Self-Test: Binder Mutations Against Ribosomal Protein bS18-Alanine N-Acetyltransferase

The target is [ribosomal protein bS18]-alanine N-acetyltransferase from Alphaproteobacteria, and the binder is a 70-residue miniprotein.

Target sequence: MPHNLNDPSPDWLARLHARAFRGQRPWSADEFRNLLDSPHVFLSAHPHGFALGRVIADEAELLTLAVDPELRRQGTGRACLTGFCDTARARAATTAFLEVAADNAAAIALYKTAGFALTAIRRAYYKRQNAPDVDALVMTLSLAQPAQTLRPR

Starting binder sequence, the first template: SEGERILRELERRGLLDGLSERAKENLYRFGRAPFKEDYFPFFKMLYKRFLAKLSEEEREEIVEAVKKRE

A model of the two together, with the target as the first chain:
């Protein structure tokens, strides 16, 4: 557990990402460090998960969301996503979007519960070794109604 | 910079009118000094948001106008 810091190390991020995305190329600590050097990138971090985002103009992209797979059912993913949306609003974003593998049912369910809706499909976007290619779903959320988004449980 | 010149042309054409002042300020900050890891995302967003729905002729007009500002 990080020592109550709001600045988790790139190594910690990479290790958690590798645990959350088994079967895919894990993002390296150097990749996380390079992203976090950007003033437009932000992190919503919790003890067992994080979301990484970027705001350009009024659009927030969720770059990745990783939760320790042994702790997925304890609300950490929702907390990370809420923090992402709150920070995106504070940075003047009115729309959030993400791309998710069509076979990632758990992530898709989380995003739908948070109010994201499917808006596009990128056919055969993810290449799999010794398996069929996987579509990417583009999902979007309007950030203009934060009170309504925060009420449903 | 190239990013800023593109943005000024988009603004001249009214294509940025839907952005809040804060969002526009954020966009110009990007354009004046794009961070290396943000370079491709910046131009991808410009294309997706402002250019993709234009005709090919309109996009070429923007490119030529940006060149003339150099």
């Amino acid at each position: 557990m990080p020592h109550n810091l709001n600045d988790p190390s790139p190594d910690w991020l990479a290790r958690l990402h590798a645990r959350a995305f088994r079967g895919q190329r894990p993002w390296s600590a150097d990749e996380f460090r390079n992203l976090l050097d950007s003033p437009h990138v932000f992190l919503s971090a919790h003890p067992h998960g994080f979301a990484l985002g970027r705001v350009i103009a009024d659009e927030a992209e969720l770059l990745t969301l990783a939760v320790d797979p042994e702790l997925r059912r304890q609300g950490t993913g929702r907390a990370c996503l809420t923090g992402f949306c709150d920070t995106a609003r504070a940075r003047a974003a009115t729309t959030a979007f993400l791309e998710v593998a069509a076979d990632n049912a758990a992530a898709i369910a989380l995003y739908k519960t948070a109010g994201f809706a499917l808006t596009a499909i990128r056919r055969a976007y993810y290449k799999r070794q010794n398996a069929p290619d996987v579509d990417a779903l583009v999902m979007t959320l309007s950030l203009a109604q934060p009170a309504q988004t925060l009420r449903p449980r | 910079s190239e990013g800023e010149r593109i943005l000024r042309e988009l603004e001249r054409r009214g294509l940025l009118d839907g952005l809040s002042e804060r969002a526009k300020e954020n966009l110009y900050r990007f354009g004046r000094a794009p961070f290396k890891e943000d370079y491709f995302p910046f131009f991808k967003m410009l294309y997706k948001r402002f250019l993709a729905k234009l005709s090919e002729e309109e996009r070429e007009e923007i490119v030529e106008a940006v060149k003339k500002r150099e």

Nothing here is measured in a laboratory: the structures and the effects on binding are all computational predictions.

Problem: The first candidate carries L27->Q, which swaps a greasy side chain in the binder's helix 2 for a polar one of similar size. What happens to predicted affinity?

Solution: L27->Q is predicted to be strongly damaging, so the template stays as it is. In the template, the binder's L27 rests against the target's A57, a small nonpolar residue in a loop. With Q27 the model no longer places the binder confidently, so no new contacts can be read. A likely reason is that a polar amide is a poor partner for this nonpolar spot.

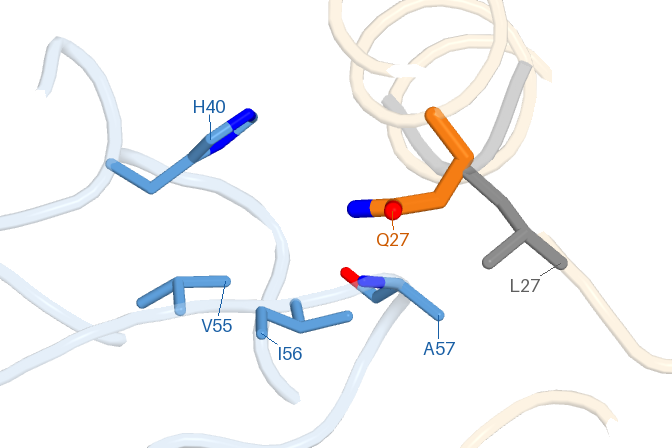
Close-up of L27->Q, with the old side chain in gray, the new one in orange and the target's H40, V55, I56 and A57 in blue. Each close-up shows one of several predicted models, with close polar atoms joined by dashes; only those that persist from model to model count as bonds in the text.

Problem: The next candidate combines L19->K, in the loop before helix 2, with F42->I, in helix 3. Does the pair help or hurt?

Solution: Together, L19->K + F42->I are far inferior by the score, and the template is unchanged. Before the change, the binder's L19 leans on the target's A57, while F42 makes only marginal contact with the target's I56. Afterwards the predicted placement is too uncertain to interpret. The charge that lysine brings to a nonpolar contact may contribute, but the two mutations are not separated here, so neither can be blamed alone.

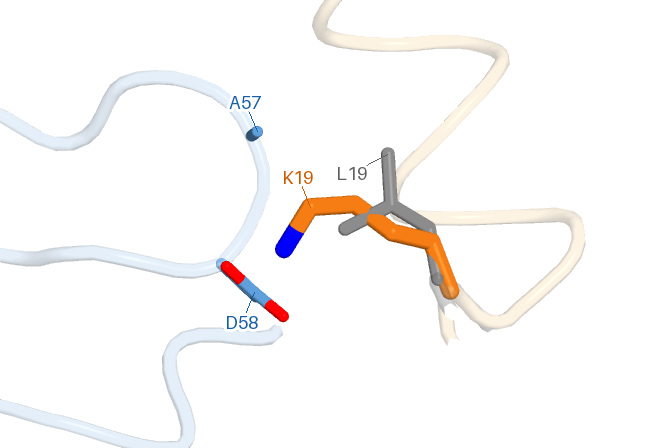
Close-up of L19->K, laid onto the earlier design's pose, with the target's A57 and D58.

Problem: Now consider L27->V + R49->E. The first mutation shortens a nonpolar side chain in helix 2; the second reverses a charge in helix 3. How does the candidate fare?

Solution: Predicted affinity is much lower, and the template holds its place. The template's L27 touches the target's A57, and its R49 forms salt bridges with the target's D58 and E59. The model finds no reliable placement for the double mutant. Putting a negative charge opposite two acidic residues should be repulsive, which may explain much of the loss, though the share due to valine remains unknown.

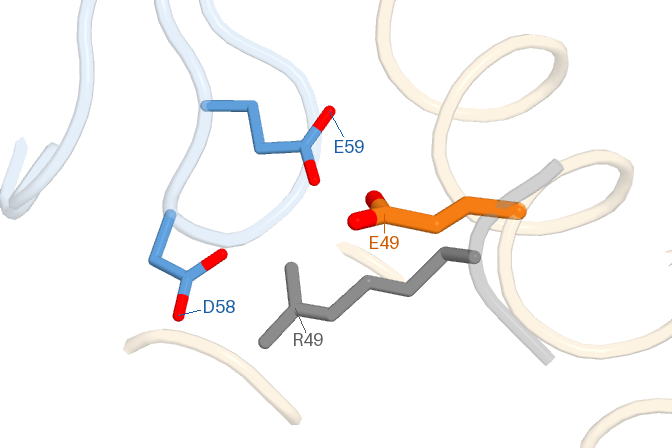
Close-up of R49->E, laid onto the earlier design's pose, with the target's D58 and E59.

Problem: F30->L replaces an aromatic side chain in helix 2 with a smaller aliphatic one. Is the ring worth keeping?

Solution: F30->L is predicted to be advantageous, and L30 joins the template. The binder's F30 contacts the target's H40, V55 and I56; L30 keeps H40 and I56 but gives up V55. The neighboring N26 also loses its contact with the target's A57. The candidate therefore improves while touching less, and the contacts do not explain why. What they do show is that a nonpolar side chain still covers H40 and I56 without an aromatic ring.

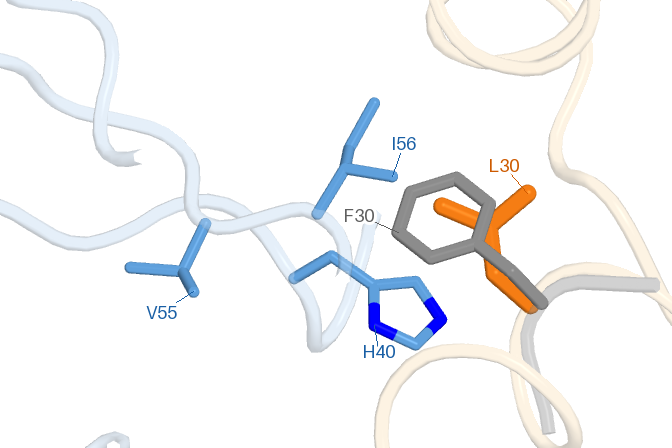
Close-up of F30->L, with the target's H40, V55 and I56.

Problem: K48->R exchanges one positively charged side chain in helix 3 for another. Can such a conservative mutation matter?

Solution: It can: this candidate is superior by the score, and R48 is carried forward. Both lysine and arginine form a salt bridge with the target's E59, so the essential pairing of opposite charges is preserved. Elsewhere, the side chain of the binder's N26 moves its hydrogen bond from the backbone of the target's A57 to that of R91. Arginine can form more hydrogen bonds than lysine, which may favor it beside an acid, but the listed contacts do not settle the matter.

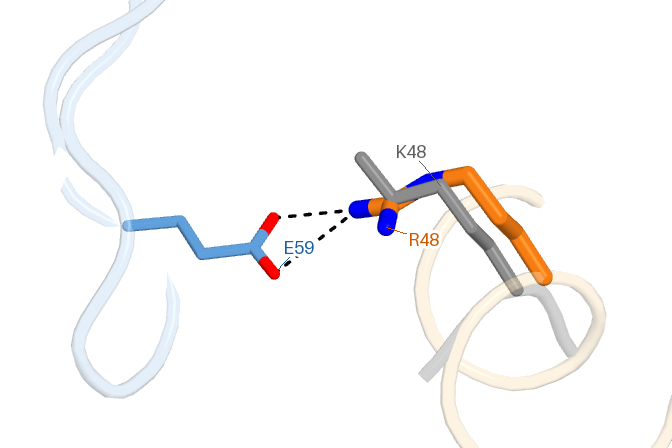
Close-up of K48->R, with the target's E59.

Problem: The next candidate pairs R29->D, a charge reversal in helix 2, with M45->F, which introduces an aromatic ring in helix 3. What is the combined effect?

Solution: R29->D + M45->F is expected to enhance affinity, and both mutations enter the template. The binder's R29 lies against the target's H40, whereas D29 hardly reaches it. M45 meets only the target's I56, while F45 covers I56, A57 and E59. N26 now hydrogen-bonds through its side chain to the backbones of the target's V55 and A57 instead of R91, and also touches I56. The broader nonpolar surface of phenylalanine is a plausible source of the gain, but the mutations arrive together and the credit cannot be divided.

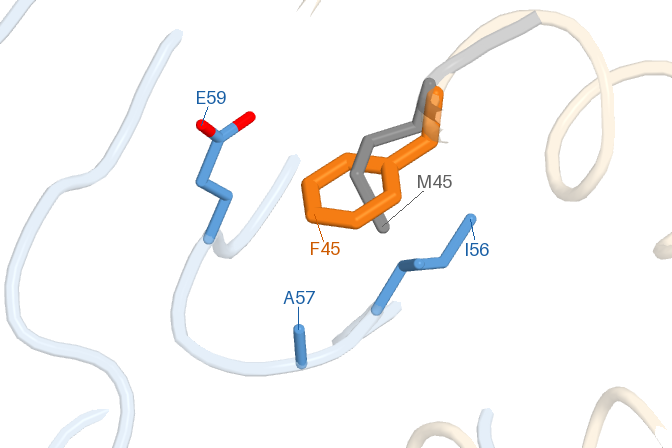
Close-up of M45->F, with the target's I56, A57 and E59.

Problem: K44->E reverses a charge in helix 3. Does the template benefit?

Solution: The mutation is predicted to be tolerated, with essentially no change in affinity, and the template keeps K44. Neither side chain has a lasting contact with the target. The target's R122 is in the vicinity, and a negative charge might be expected to suit it, but without a steady contact there is probably little to gain.

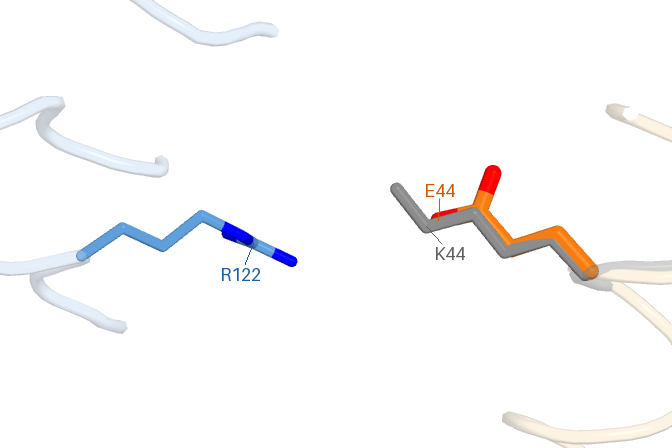
Close-up of K44->E, with the target's R122.

Problem: L30->M revisits position 30 in helix 2, replacing the template's leucine with another flexible nonpolar residue. Is methionine any better?

Solution: The two are about equal by the score, so L30 stays. M30 touches the same target residues as L30, namely H40 and I56. Around it, N26 gives up its hydrogen bonds to the backbones of V55 and A57, along with its contact with I56, and bonds to the backbone of R91 instead. The similar result probably reflects the similar nonpolar character of the two side chains.

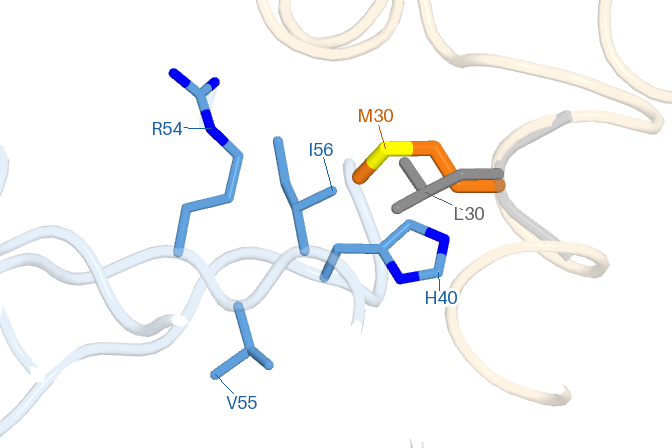
Close-up of L30->M, with the target's H40, R54, V55 and I56.

Problem: R49->Q removes a positive charge from helix 3 but leaves a polar side chain. Is polarity enough here?

Solution: Predicted affinity is lower, and R49 is retained. The template's R49 forms salt bridges with the target's D58 and E59; Q49 manages only a slight contact with E59. A neutral side chain cannot form a salt bridge, so the lost charge pairing is the likely cause.

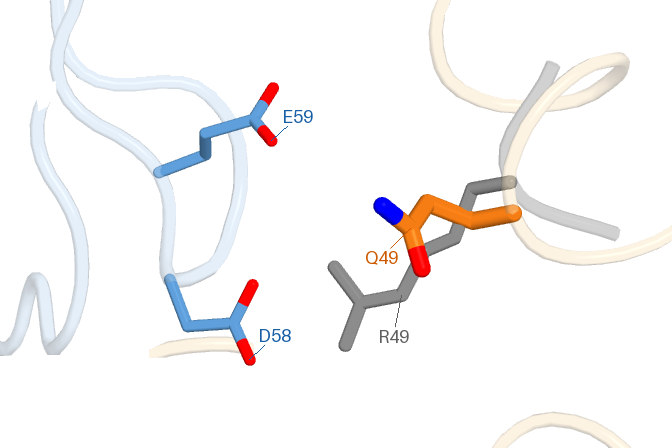
Close-up of R49->Q, with the target's D58 and E59.

Problem: L27->R places a long, positively charged side chain in the middle of helix 2. With acidic target residues elsewhere in the interface, could it find a partner?

Solution: L27->R is predicted to be severely damaging, and L27 remains in the template. Leucine's contact is with the target's A57, and the arginine candidate has no trustworthy placement from which to read a replacement. A57 offers no charge to pair with, so arginine probably pays for leaving water without being repaid.

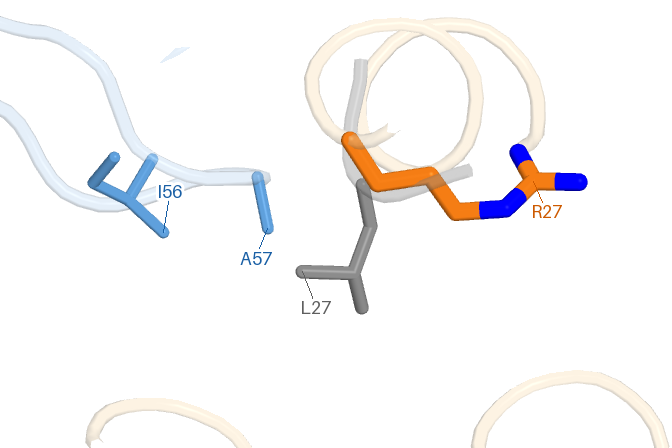
Close-up of L27->R, with the target's I56 and A57.

Problem: K44->D also reverses the charge at position 44 in helix 3, this time with a shorter acid. Does the shorter length change the picture?

Solution: By the score this candidate is level with the template, which is left unaltered. D44, like K44, makes no persistent contact with the target. An acidic side chain of either length is tolerated here, presumably because the position contributes little to the interface.

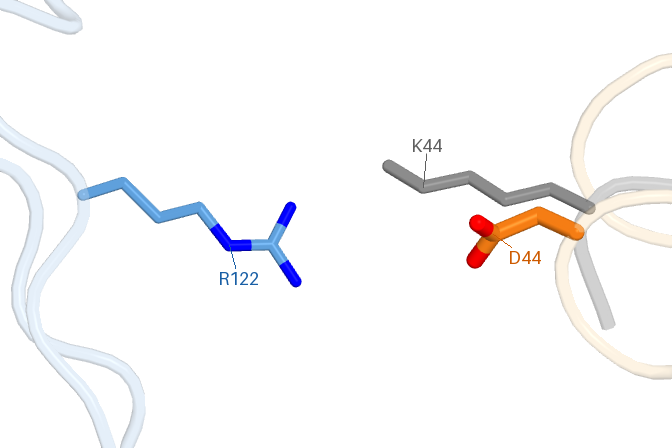
Close-up of K44->D, with the target's R122.

Problem: F50->Y adds a hydroxyl group to an aromatic ring in helix 3. Does the extra polar group affect binding?

Solution: No meaningful change in affinity is expected, and F50 stays. Neither F50 nor Y50 has a stable contact with the target. The binder's L19 picks up a contact with the target's D58, but this brings no visible benefit. The simplest inference is that a side chain this far from the target has little direct influence.

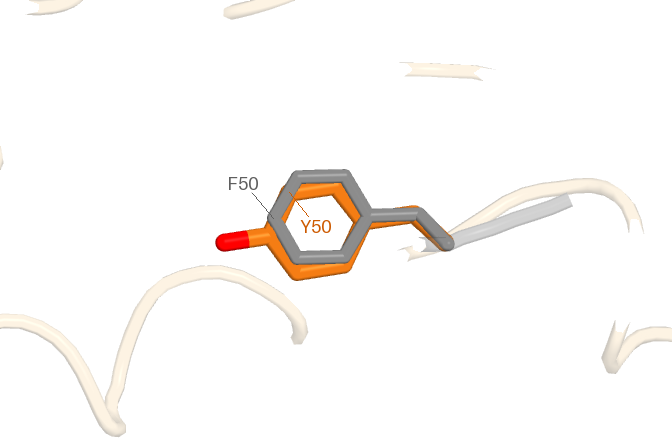
Close-up of F50->Y, with no target residue close enough to be drawn.

Problem: P41->I replaces a proline in helix 3 with a branched aliphatic residue. Can isoleucine do the same job?

Solution: The candidate is inferior by the score, so P41 is kept. Both P41 and I41 contact the target's R54, so the local contact survives. The difference appears at the binder's F35, which loses its contacts with the target's D37, S38 and P39, while L19 gains one with D58. Losing the nonpolar cover that F35 provides is a reasonable explanation for the decline.

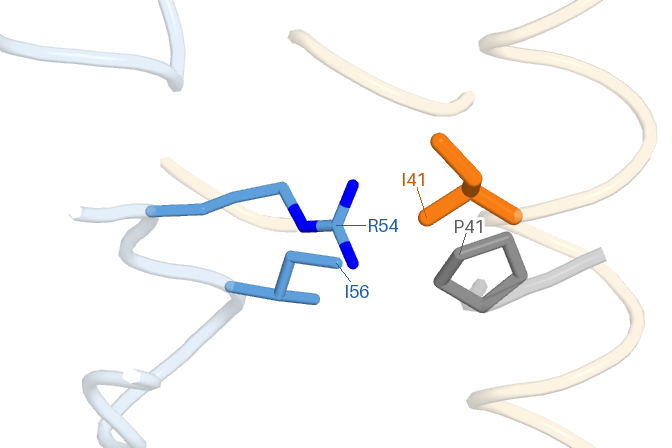
Close-up of P41->I, with the target's R54 and I56.

Problem: A23->M + K44->D joins a much larger side chain in helix 2 to a charge reversal in helix 3. How does the pair perform?

Solution: The pair is expected to reduce affinity and is not adopted. M23 touches the target's A57 and D58, just as A23 does, and position 44 still has no steady contact. Meanwhile L19 and N26 lose their contacts with A57, and R49 loses its salt bridge with E59; R22 gains a contact with R91. Since K44->D alone changes almost nothing, the larger side chain at position 23 is the probable culprit, perhaps by crowding its neighbors.

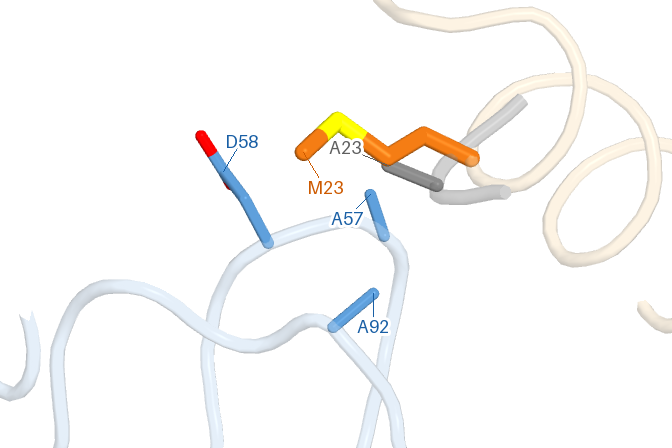
Close-up of A23->M, with the target's A57, D58 and A92.

Problem: L27->K tests a slimmer positive side chain at position 27 in helix 2. Is it accommodated?

Solution: It is not: the mutation is predicted to be highly damaging, and the template keeps L27. The leucine's contact with the target's A57 has no readable successor, because the model is not confident where this candidate sits. As with arginine, a charge facing a small nonpolar residue is the likely problem.

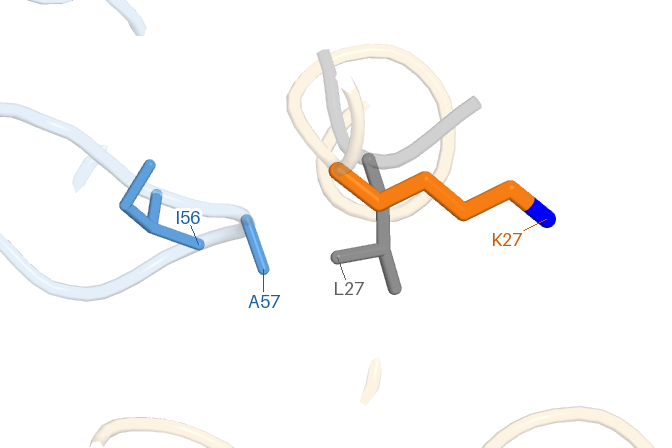
Close-up of L27->K, with the target's I56 and A57.

Problem: N26->H puts a larger, ring-shaped polar side chain in helix 2. Does it improve on asparagine?

Solution: Predicted affinity is lower, and N26 stays. H26 retains the side-chain hydrogen bonds to the backbones of the target's V55 and A57, and adds a hydrogen bond to H40 as well as contacts with H40 and V55. It does give up N26's packing against A57. On balance the contacts look richer, not poorer, so they do not explain the decline.

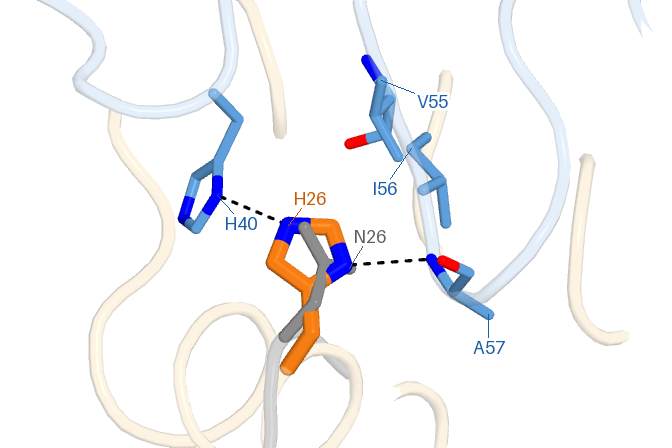
Close-up of N26->H, with the target's H40, V55, I56 and A57.

Problem: K44->Q neutralizes position 44 in helix 3 without reversing its charge. Does neutrality make a difference?

Solution: The mutation is tolerated, with predicted affinity practically unchanged, and K44 remains. Glutamine, like lysine, has no steady contact with the target. Positive, neutral and negative side chains all score alike here, which suggests that charge at this position matters little.

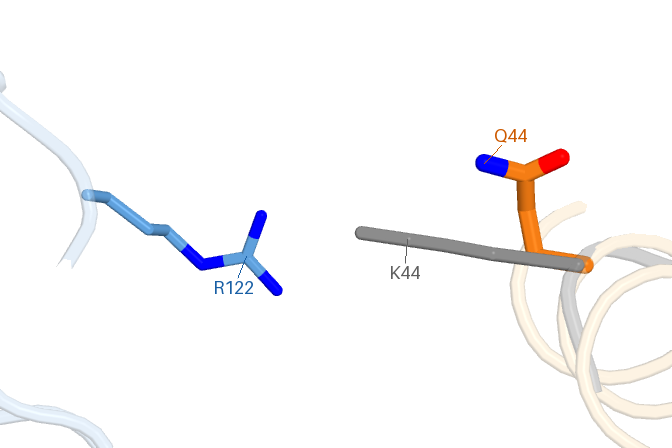
Close-up of K44->Q, with the target's R122.

Problem: F42->L trades an aromatic ring in helix 3 for a smaller nonpolar side chain. Is the ring needed?

Solution: Apparently not, but losing it brings no gain either: the candidate matches the template by the score, and F42 is kept. Both side chains only graze the target's I56. With so slight a contact in either case, a small effect is unsurprising.

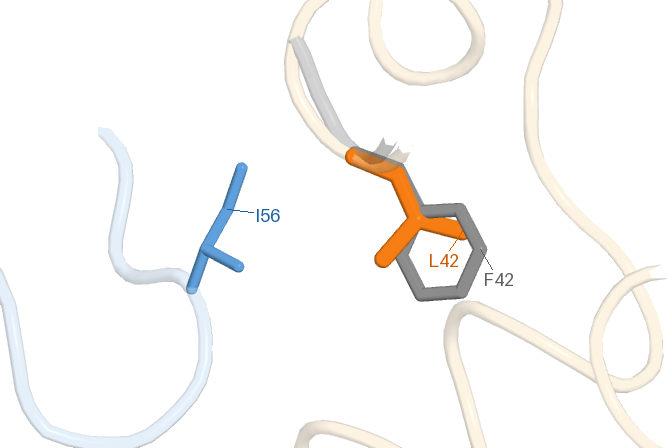
Close-up of F42->L, with the target's I56.

The best design overall is therefore the template carrying R29->D, F30->L, M45->F and K48->R. It is predicted to be far superior to the starting binder, with a confidently modelled interface.

Final binder sequence: SEGERILRELERRGLLDGLSERAKENLYDLGRAPFKEDYFPFFKFLYRRFLAKLSEEEREEIVEAVKKRE

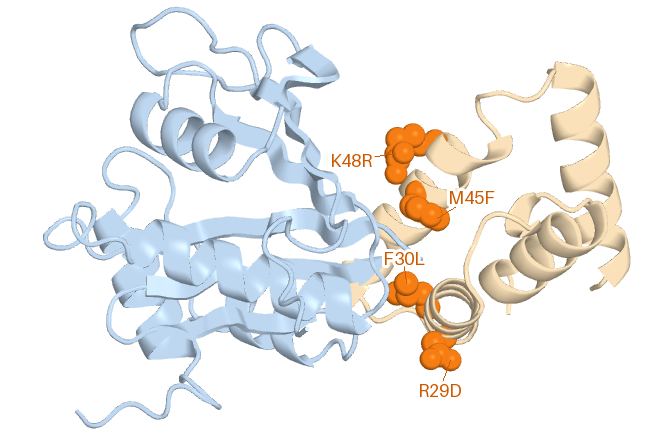
The whole final complex, with the target in pale blue, the binder in pale orange and the side chains that differ from the start as orange spheres.

What does this target want from a binder? Around its A57 and I56, the predictions favor nonpolar side chains. Leucine at binder position 27 is the clearest case: glutamine, arginine and lysine are each strongly damaging there, while valine is tested only alongside a charge reversal. At position 30, leucine and methionine serve equally well, and leucine outperforms phenylalanine. Phenylalanine at 45 looks favorable, but it arrives together with R29->D, so its own value is unproven.

Facing the target's acidic D58 and E59, the predictions favor positive charge: arginine at 49 rather than glutamine, and arginine at 48 over lysine. An acid at 49 is best avoided on charge grounds, although it is tried only in a pair. The predictions also favor keeping proline at 41, asparagine at 26 and, with some doubt, the small alanine at 23. Leucine at 19 touches A57, but its replacement by lysine is never tested alone.

Positions 44 and 50 have no steady target contact and position 42 has only a slight one, so the changes tested there singly have little effect. The binder's R22, F35, E37 and D38 also contact the target in the final model, but they are never mutated, so their importance remains an open question. Above all, the predictions favor avoiding polar or charged side chains against A57, and avoiding the loss of positive charge opposite D58 and E59.